The starting design was a 121-residue nanobody (VHH) that sat against venom allergen-1 from Culicinae mosquitoes, mainly through its CDR3. Every structure and binding effect described here was computed, not measured. Residues are numbered sequentially along each chain, not by an antibody scheme.

Target sequence, possibly a single domain: MKSIFAIVTFLAAISLTHETQITTYYFPNYYCNPSLCQGSGPHVACTPPNPFGASCYGKQPQMVIMTAELRAQILDYHNRQRSLLASGKLPGYLPAAKMPTLQWDLELQYLAEANARSCEYGHDKCRNTNWSKYVGQNIGVLRFFGLKITKQESMKYFMDAWFNEYAYAHPYVDSYPKHYNGPQIGHFTQIVSDRTIKIGCGMVTYNTYNGDLWTNDYFVCNYSFTNIIGQPAYTKGAAASQCSKGPSLTYPGLCN

Starting nanobody sequence: QVQLVESGGGLVQAGGSLRLSCTASGYTGRIFSSAWYRQAPGKERELVAAINNAGDINYADSVKGRFTISRDNTKNTVSLQMDSLKPEDTAVYYCNALVNSGNDEDIYLFWGQGTQVTVSS

Here is the predicted structure of the unmutated complex.
């Protein structure tokens, strides 16, 4: 016996938000409006998985319930790491003049859950809202068997993996690269974007079989502003020196 | 696939030392984080120490100053030096590794089989 892998399985109720709207041949909803995606559709919520996408079939998919505790963990993680950078304490990075404190957004969460319920690893084509046409996204899949892990641990593994890209990203934080062939950096630049002010995440867990029963945690986080080629991730300057509503008392270096 | 094998466990008196070793084999070039966990009878598994490719190290408060995690990338080995051992350190110790499977968004978590550490008073 060489290695033992954690096995985590469970079943969860799916969202029931669409039951009353599926009686027609086809009906438009807000997310089906073509102007919302500015030609980049389809929107992830125009015909969202109901309850789950075809790639979930036979995999015992479960939507992870995004409790207040899980939302607080994700939010606190992001704000602590943004604070680390903004206060000048992240090696290789100058302080941030106007890094907002992130707030949770239930619509961004709903859209992230729609992507996650597909069980298809990948960015959706469009996740815009009427108040943000530049919604960014971090995604990942964690696969394991044998020993169980909690969803708190799983989410922390994703966020740690995303933030650890800081080790490679510092030459590029002033201008997001168009042609880049190095280690991934875009999850980190998304996390520390000073134009993003809202976050919402979802997770689906599902089983696969490959000699062992594997648990797959598919984690999706939506951010109110995405990486833009040629643009900086954040504005450098004395920490919190350009906060229009004053500095945060909770997260040093961040803006209210 | 990555396979992890722990060694170095055993019986030791309180105040003594042990060195645990976790050697990885297989597709090891994409390991980006490694950790030691422990589980005592009747308790939840808990993180003991972790180390990533950026050199960040984290310890549980209960072991800070007594335990040291280190890695040798040329031998694909992660070690846990455990000094000033106490009876409450008695547990099965597991190593794990996070592996990037060809892109940063598809992560595998592998565990070792575990090694017993017993600290007698």
């Amino acid at each position: 016996m060489k290695s033992i892998f954690a096995i985590v399985t469970f079943l969860a109720a799916i969202s029931l938000t669409h039951e009353t709207q599926i009686t027609t041949y086809y009906f438009p909803n807000y997310y089906c409006n073509p102007s919302l995606c500015q030609g980049s559709g389809p929107h992830v919520a125009c015909t969202p998985p109901n309850p789950f996408g075809a790639s979930c079939y036979g995999k015992q998919p479960q939507m992870v319930i995004m409790t207040a505790e899980l939302r607080a963990q994700i939010l606190d993680y992001h704000n602590r790491q943004r604070s680390l950078l903004a206060s000048g304490k992240l090696p290789g990075y100058l302080p941030a003049a106007k890094m907002p404190t992130l707030q949770w957004d239930l619509e961004l969460q709903y859209l992230a859950e729609a992507n996650a319920r597909s069980c298809e690893y990948g960015h959706d084509k469009c996740r815009n809202t009427n108040w943000s046409k530049y919604v960014g996204q971090n995604i990942g899949v964690l696969r394991f068997f044998g020993l169980k892990i909690t969803k708190q641990e799983s989410m922390k593994y994703f966020m740690d993996a995303w933030f650890n890209e800081y080790a490679y990203a510092h030459p590029y934080v002033d201008s997001y690269p168009k042609h880049y062939n190095g280690p991934q950096i875009g999850h980190f630049t998304q996390i520390v974007s000073d134009r993003t002010i809202k976050i919402g995440c979802g997770m689906v867990t599902y089983n696969t079989y490959n000699g062992d029963l594997w648990t797959n945690d598919y984690f999706v986080c939506n951010y109110s502003f995405t990486n833009i080629i040629g643009q900086p991730a954040y504005t450098k300057g004395a920490a919190a020196s350009q906060c229009s509503k004053g500095p945060s008392l909770t997260y040093p270096g961040l803006c209210n | 696939q990555v396979q992890l094998v722990e060694s170095g466990g055993g019986l030791v008196q309180a105040g003594g030392s042990l060195r645990l070793s976790c050697t990885a084999s297989g597709y090891t070039g994409r390991i980006f984080s490694s950790a030691w966990y422990r589980q005592a009878p009747g308790k939840e598994r808990e993180l003991v120490a972790a180390i990533n490719n950026a050199g960040d190290i984290n310890y549980a408060d209960s072991v800070k100053g007594r335990f040291t995690i280190s890695r040798d990338n040329t031998k694909n080995t992660v070690s846990l030096q455990m000094d000033s051992l106490k009876p409450e350190d008695t547990a099965v110790y597991y190593c794990n590794a996070l592996v990037n499977s060809g892109n940063d968004e598809d992560i595998y978590l592998f565990w070792g089989q575990g090694t017993q550490v017993t600290v007698s008073s």

The binder's E105, I107 and L109 paired backbone to backbone with the target strand carrying V141 and R143. CDR2 met the target helix around N164 and Y166, while framework residues R45, Y94 and W111 lay against the target's L147.

The N53→F swap changed a CDR2 residue that had no steady target contact. In the model, it left the binder far worse at binding, and it was dropped. No reliable pose emerged, so contacts could not explain the loss, though the ring may have been too bulky beside the helix.

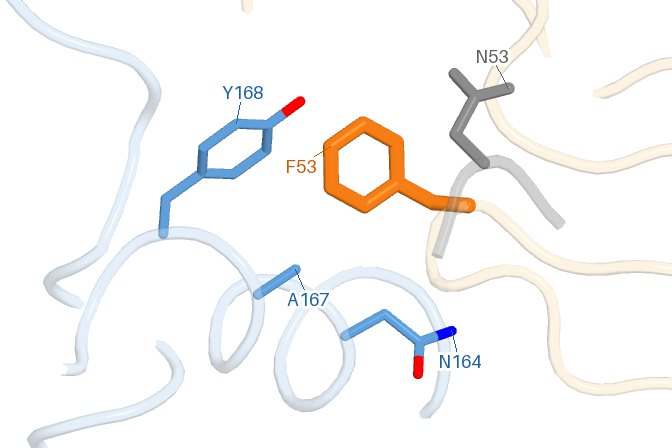
N53→F near target N164, A167 and Y168, with the old side chain gray, the new one orange and target residues blue. Throughout, dashed lines are the polar contacts of just the one model drawn; a bond that most other predictions lack is treated as absent in the text.

I107→L altered a CDR3 residue that paired with the target strand and rested on its L142. All told, this variant was predicted to bind more strongly, and it became the best design so far. Leucine kept those contacts and also reached target A161, although some contacts elsewhere came and went. Branching farther from the backbone probably let it fit better between strand and helix.

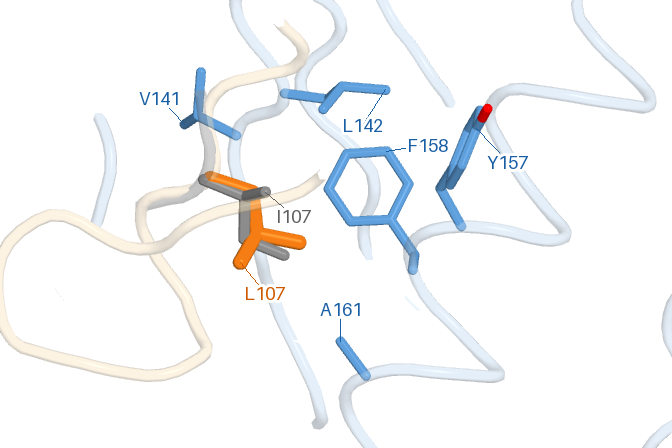
I107→L with target V141, L142, Y157, F158 and A161.

E105→D shortened a CDR3 side chain that hydrogen-bonded to target Y121 and H187 and lay against them and I139. The swap was a non-event for predicted binding and was not kept. Aspartate retained the hydrogen bonds and added one to target Q184, perhaps offsetting its lost packing on I139 and H187.

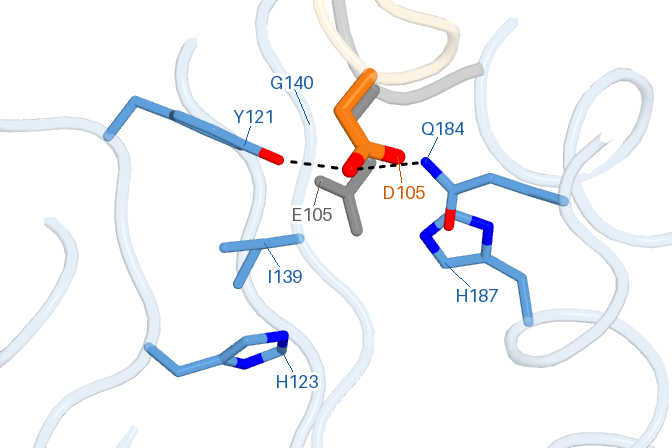
E105→D with target Y121, I139, Q184 and H187.

Y108→Q replaced a CDR3 ring that rested on target R143 and W214. Predicted binding was impaired, and tyrosine stayed. Glutamine only grazed those residues, and the binder's L107 lost its packing on target L142. A flexible amide was probably a poor substitute for a flat ring against arginine and tryptophan.

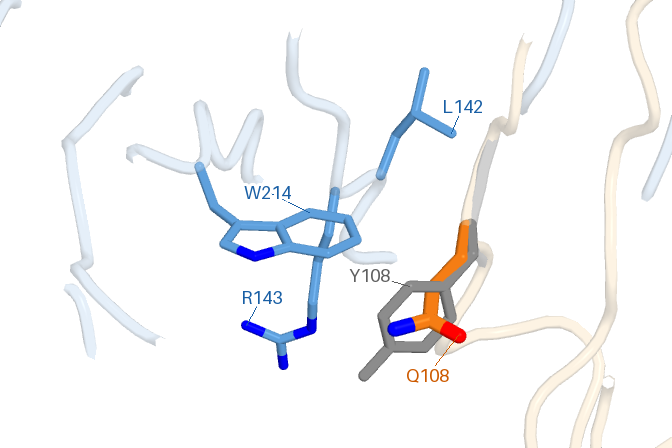
Y108→Q with target L142, R143 and W214.

D56→S/L107→I changed a CDR2 aspartate that by then only brushed target Y166, together with the leucine touching target L142 and A161. The pair appeared to impair binding in the model and was discarded. Serine made no lasting contact, and isoleucine no longer reached A161. The result agreed with the earlier preference for leucine, but the serine's share could not be separated.

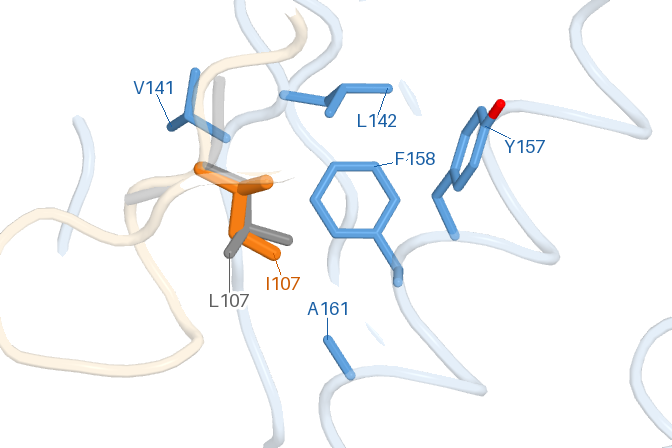
L107→I with target V141, L142, Y157, F158 and A161.

A54→L enlarged a CDR2 residue that was in only light contact with target N164 and Y166. With this swap, the binder was predicted to grip the target better, and it was carried forward alongside L107. Leucine settled against N164, Y166 and A167, probably covering helix surface that alanine was too small to bury.

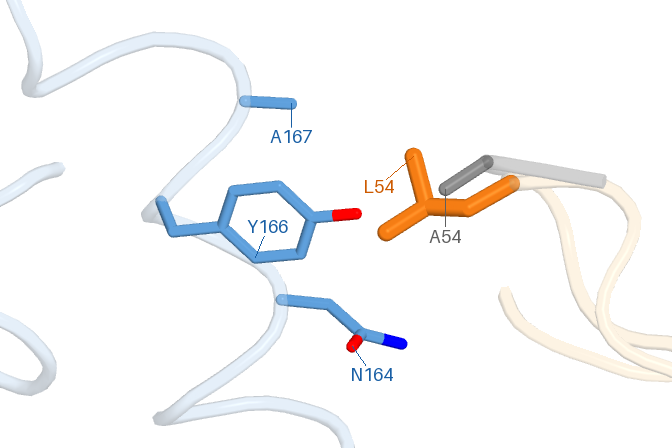
A54→L with target N164, Y166 and A167.

L98→R/Y108→W changed two CDR3 residues: the leucine lay on target Y157, and the tyrosine on R143 and W214, with a hydrogen bond to R143. In the model, the pair left the binder much worse at binding, and both were dropped. The complex had no dependable pose. A charge in a hydrophobic contact or an oversized ring could have been responsible, but neither was tested alone.

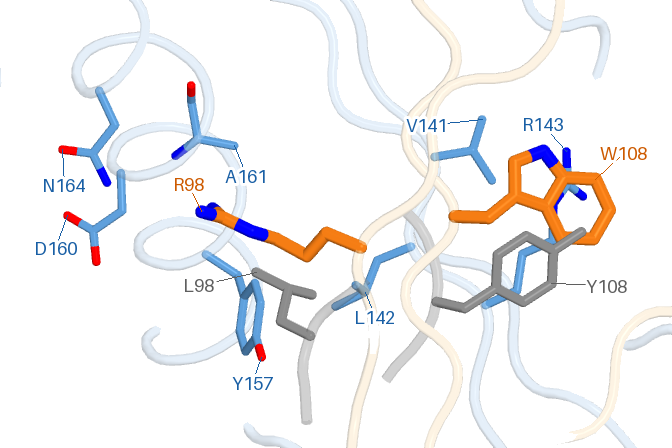
L98→R/Y108→W with target R143, Y157, D160 and A161.

E105→D was tried again, now with L54 present, while the glutamate still engaged target Y121, I139 and H187. Overall, the variant was predicted to bind no differently, and it was set aside. Aspartate again exchanged some packing for a hydrogen bond to Q184, suggesting that the two acids served about equally well.

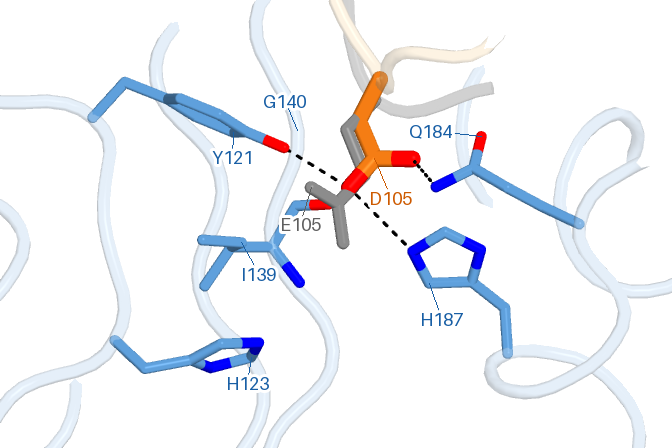
E105→D on the L54 background, with target Y121, I139, Q184 and H187.

L98→T/L107→Q put polar side chains in place of leucines that touched target Y157 and target L142 and F158, respectively. This was a large loss for predicted binding, and both leucines stayed. Threonine still met Y157, whereas glutamine kept its backbone pairing but lost the side-chain packing. That pointed to the hydrophobic site around position 107, although the swaps were not separated.

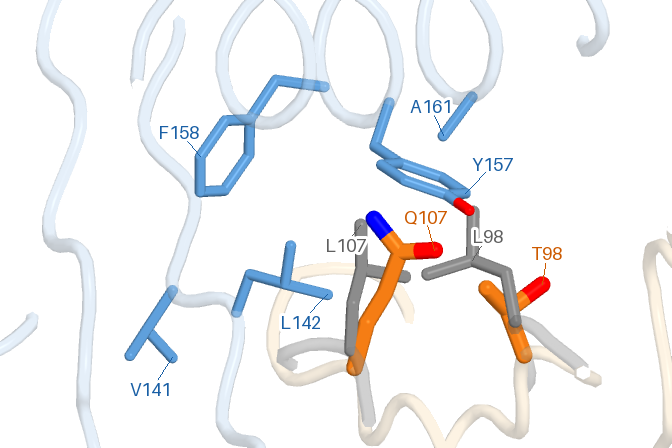
L98→T/L107→Q with target L142, Y157, F158 and A161.

E105→G/D106→E removed the side chain facing target Y121, I139 and H187 and lengthened its neighbor, which formed a salt bridge with target R143. Predicted binding improved, and this variant became the best design so far. Glycine kept only the backbone bond to target V141, while E106 preserved the salt bridge and gained packing on Y121 and V141. The longer acid may have taken over at Y121, or glycine may have eased the loop's conformation; neither swap could be credited alone.

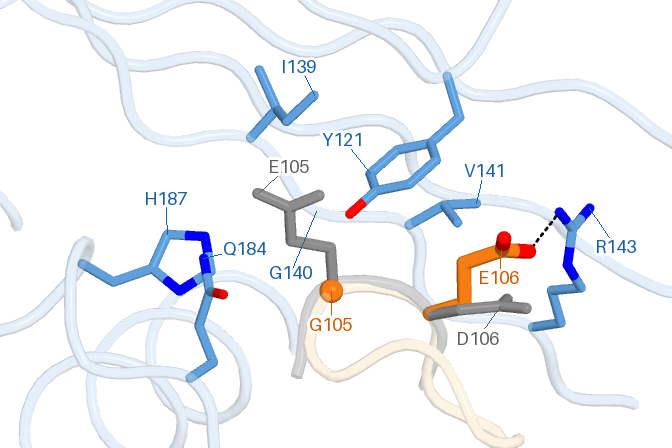
E105→G/D106→E with target Y121, V141, R143 and H187.

L54→F placed a ring where leucine lay against target N164, Y166 and A167. The swap appeared to impair modelled binding, so leucine was retained. Phenylalanine touched N164 and A167 but lost Y166. Taken with the alanine result, this suggested that the site suited a medium-sized aliphatic group better than a small one or a rigid ring.

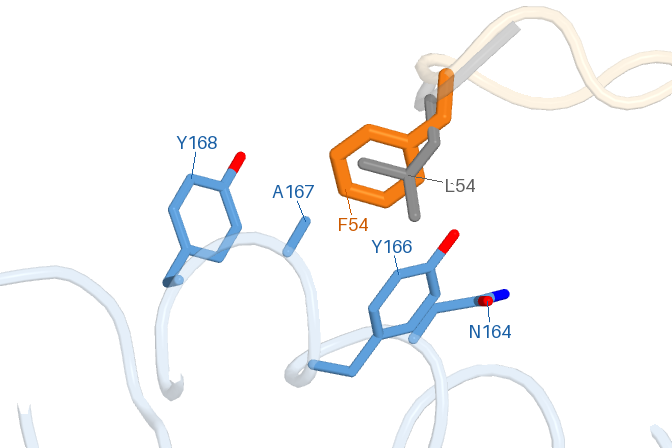
L54→F with target N164, Y166, A167 and Y168.

N58→E added a charge at a CDR2 position with no consistent target contact. The binder was predicted to grip about as well as before, and the swap was not adopted. Glutamate formed a salt bridge with target K156, but such a pair at the rim may only just repay the cost of displacing water.

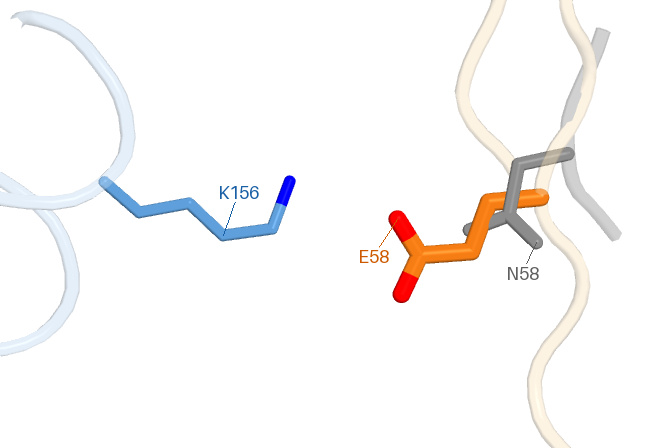
N58→E with target K156.

Y108→F removed the hydroxyl from the ring resting on target R143 and W214. In the model, it left the binder no better or worse, and tyrosine remained. Phenylalanine packed against the same residues. Set beside the loss with glutamine, this implied that the ring mattered more than its hydroxyl.

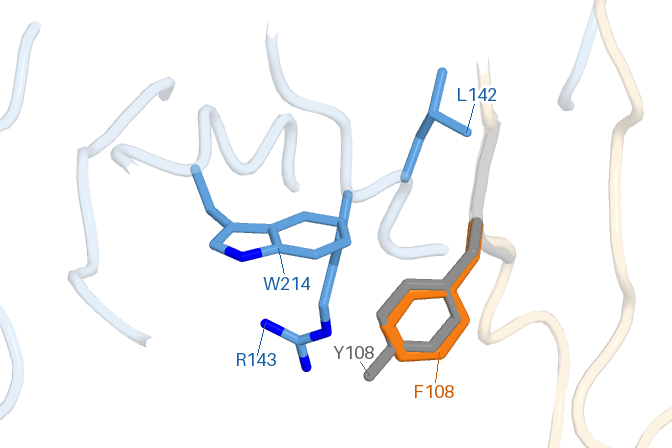
Y108→F with target L142, R143 and W214.

D104→L replaced a CDR3 aspartate that touched target Q184, hydrogen-bonded to its backbone and sat near the like-charged target E165. On balance, the variant was predicted to bind no differently and was not kept. Leucine still lay against Q184, and relief of the charge repulsion may have cancelled the lost hydrogen bond.

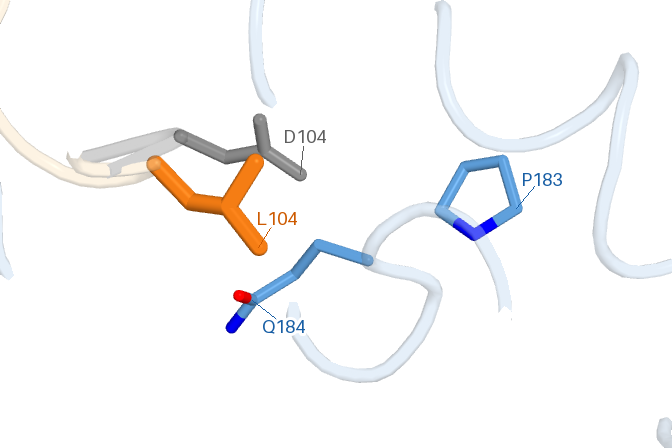
D104→L with target P183 and Q184.

D104→T put a small neutral polar residue in place of the same aspartate, beside target Q184 and E165. It was a non-event for predicted binding, so aspartate stayed. Threonine hydrogen-bonded to target E165 and H187, and its backbone bonded to Q184. These additions brought no net benefit, suggesting a tolerant position, since acidic, hydrophobic and polar residues all fared alike.

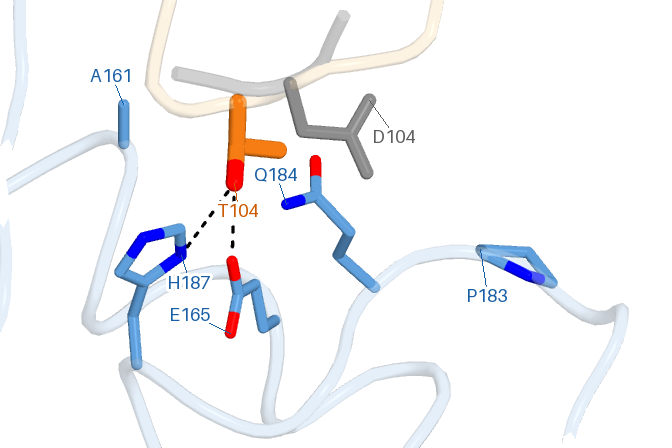
D104→T with target E165, Q184 and H187.

F32→Y added a hydroxyl to a CDR1 ring that by then scarcely reached target A161. Predicted binding was essentially unchanged, and the swap was left out. Tyrosine made no stable target contact, so this position probably contributed little with either ring.

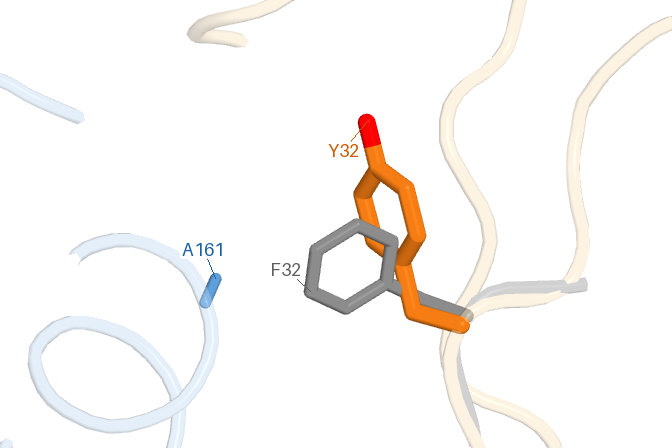
F32→Y with target A161.

The best design overall carried A54→L/E105→G/D106→E/I107→L. It was predicted to bind far better than the starting nanobody, with a confidently modelled interface.

Final nanobody sequence: QVQLVESGGGLVQAGGSLRLSCTASGYTGRIFSSAWYRQAPGKERELVAAINNLGDINYADSVKGRFTISRDNTKNTVSLQMDSLKPEDTAVYYCNALVNSGNDGELYLFWGQGTQVTVSS

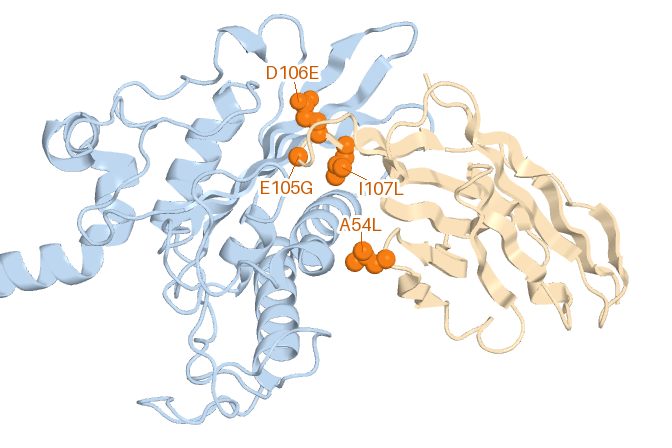
The final complex, with the target pale blue, the binder pale orange and side chains that differ from the start as orange spheres.

The predictions favored a binder whose CDR3 paired with the target strand at V141 and R143 through backbone positions 105, 107 and 109. Along that stretch, they favored leucine at 107 against target L142, tyrosine or phenylalanine at 108 against target R143 and W214, and G105 together with E106, whose acid met R143. In CDR2, leucine was the preferred residue at 54, covering target N164, Y166 and A167. The binder's N96, L98 and L109 engaged target Y157, F110 met target F145 and W214, and the framework covered target L147, though none of these was varied alone.

The predictions argued against phenylalanine at binder positions 53 and 54, glutamine at 108, and the combinations D56→S/L107→I, L98→R/Y108→W and L98→T/L107→Q. Extra polar contacts from positions 58 and 104 brought no computed gain. What they mainly favored was close-fitting packing around an intact backbone pairing.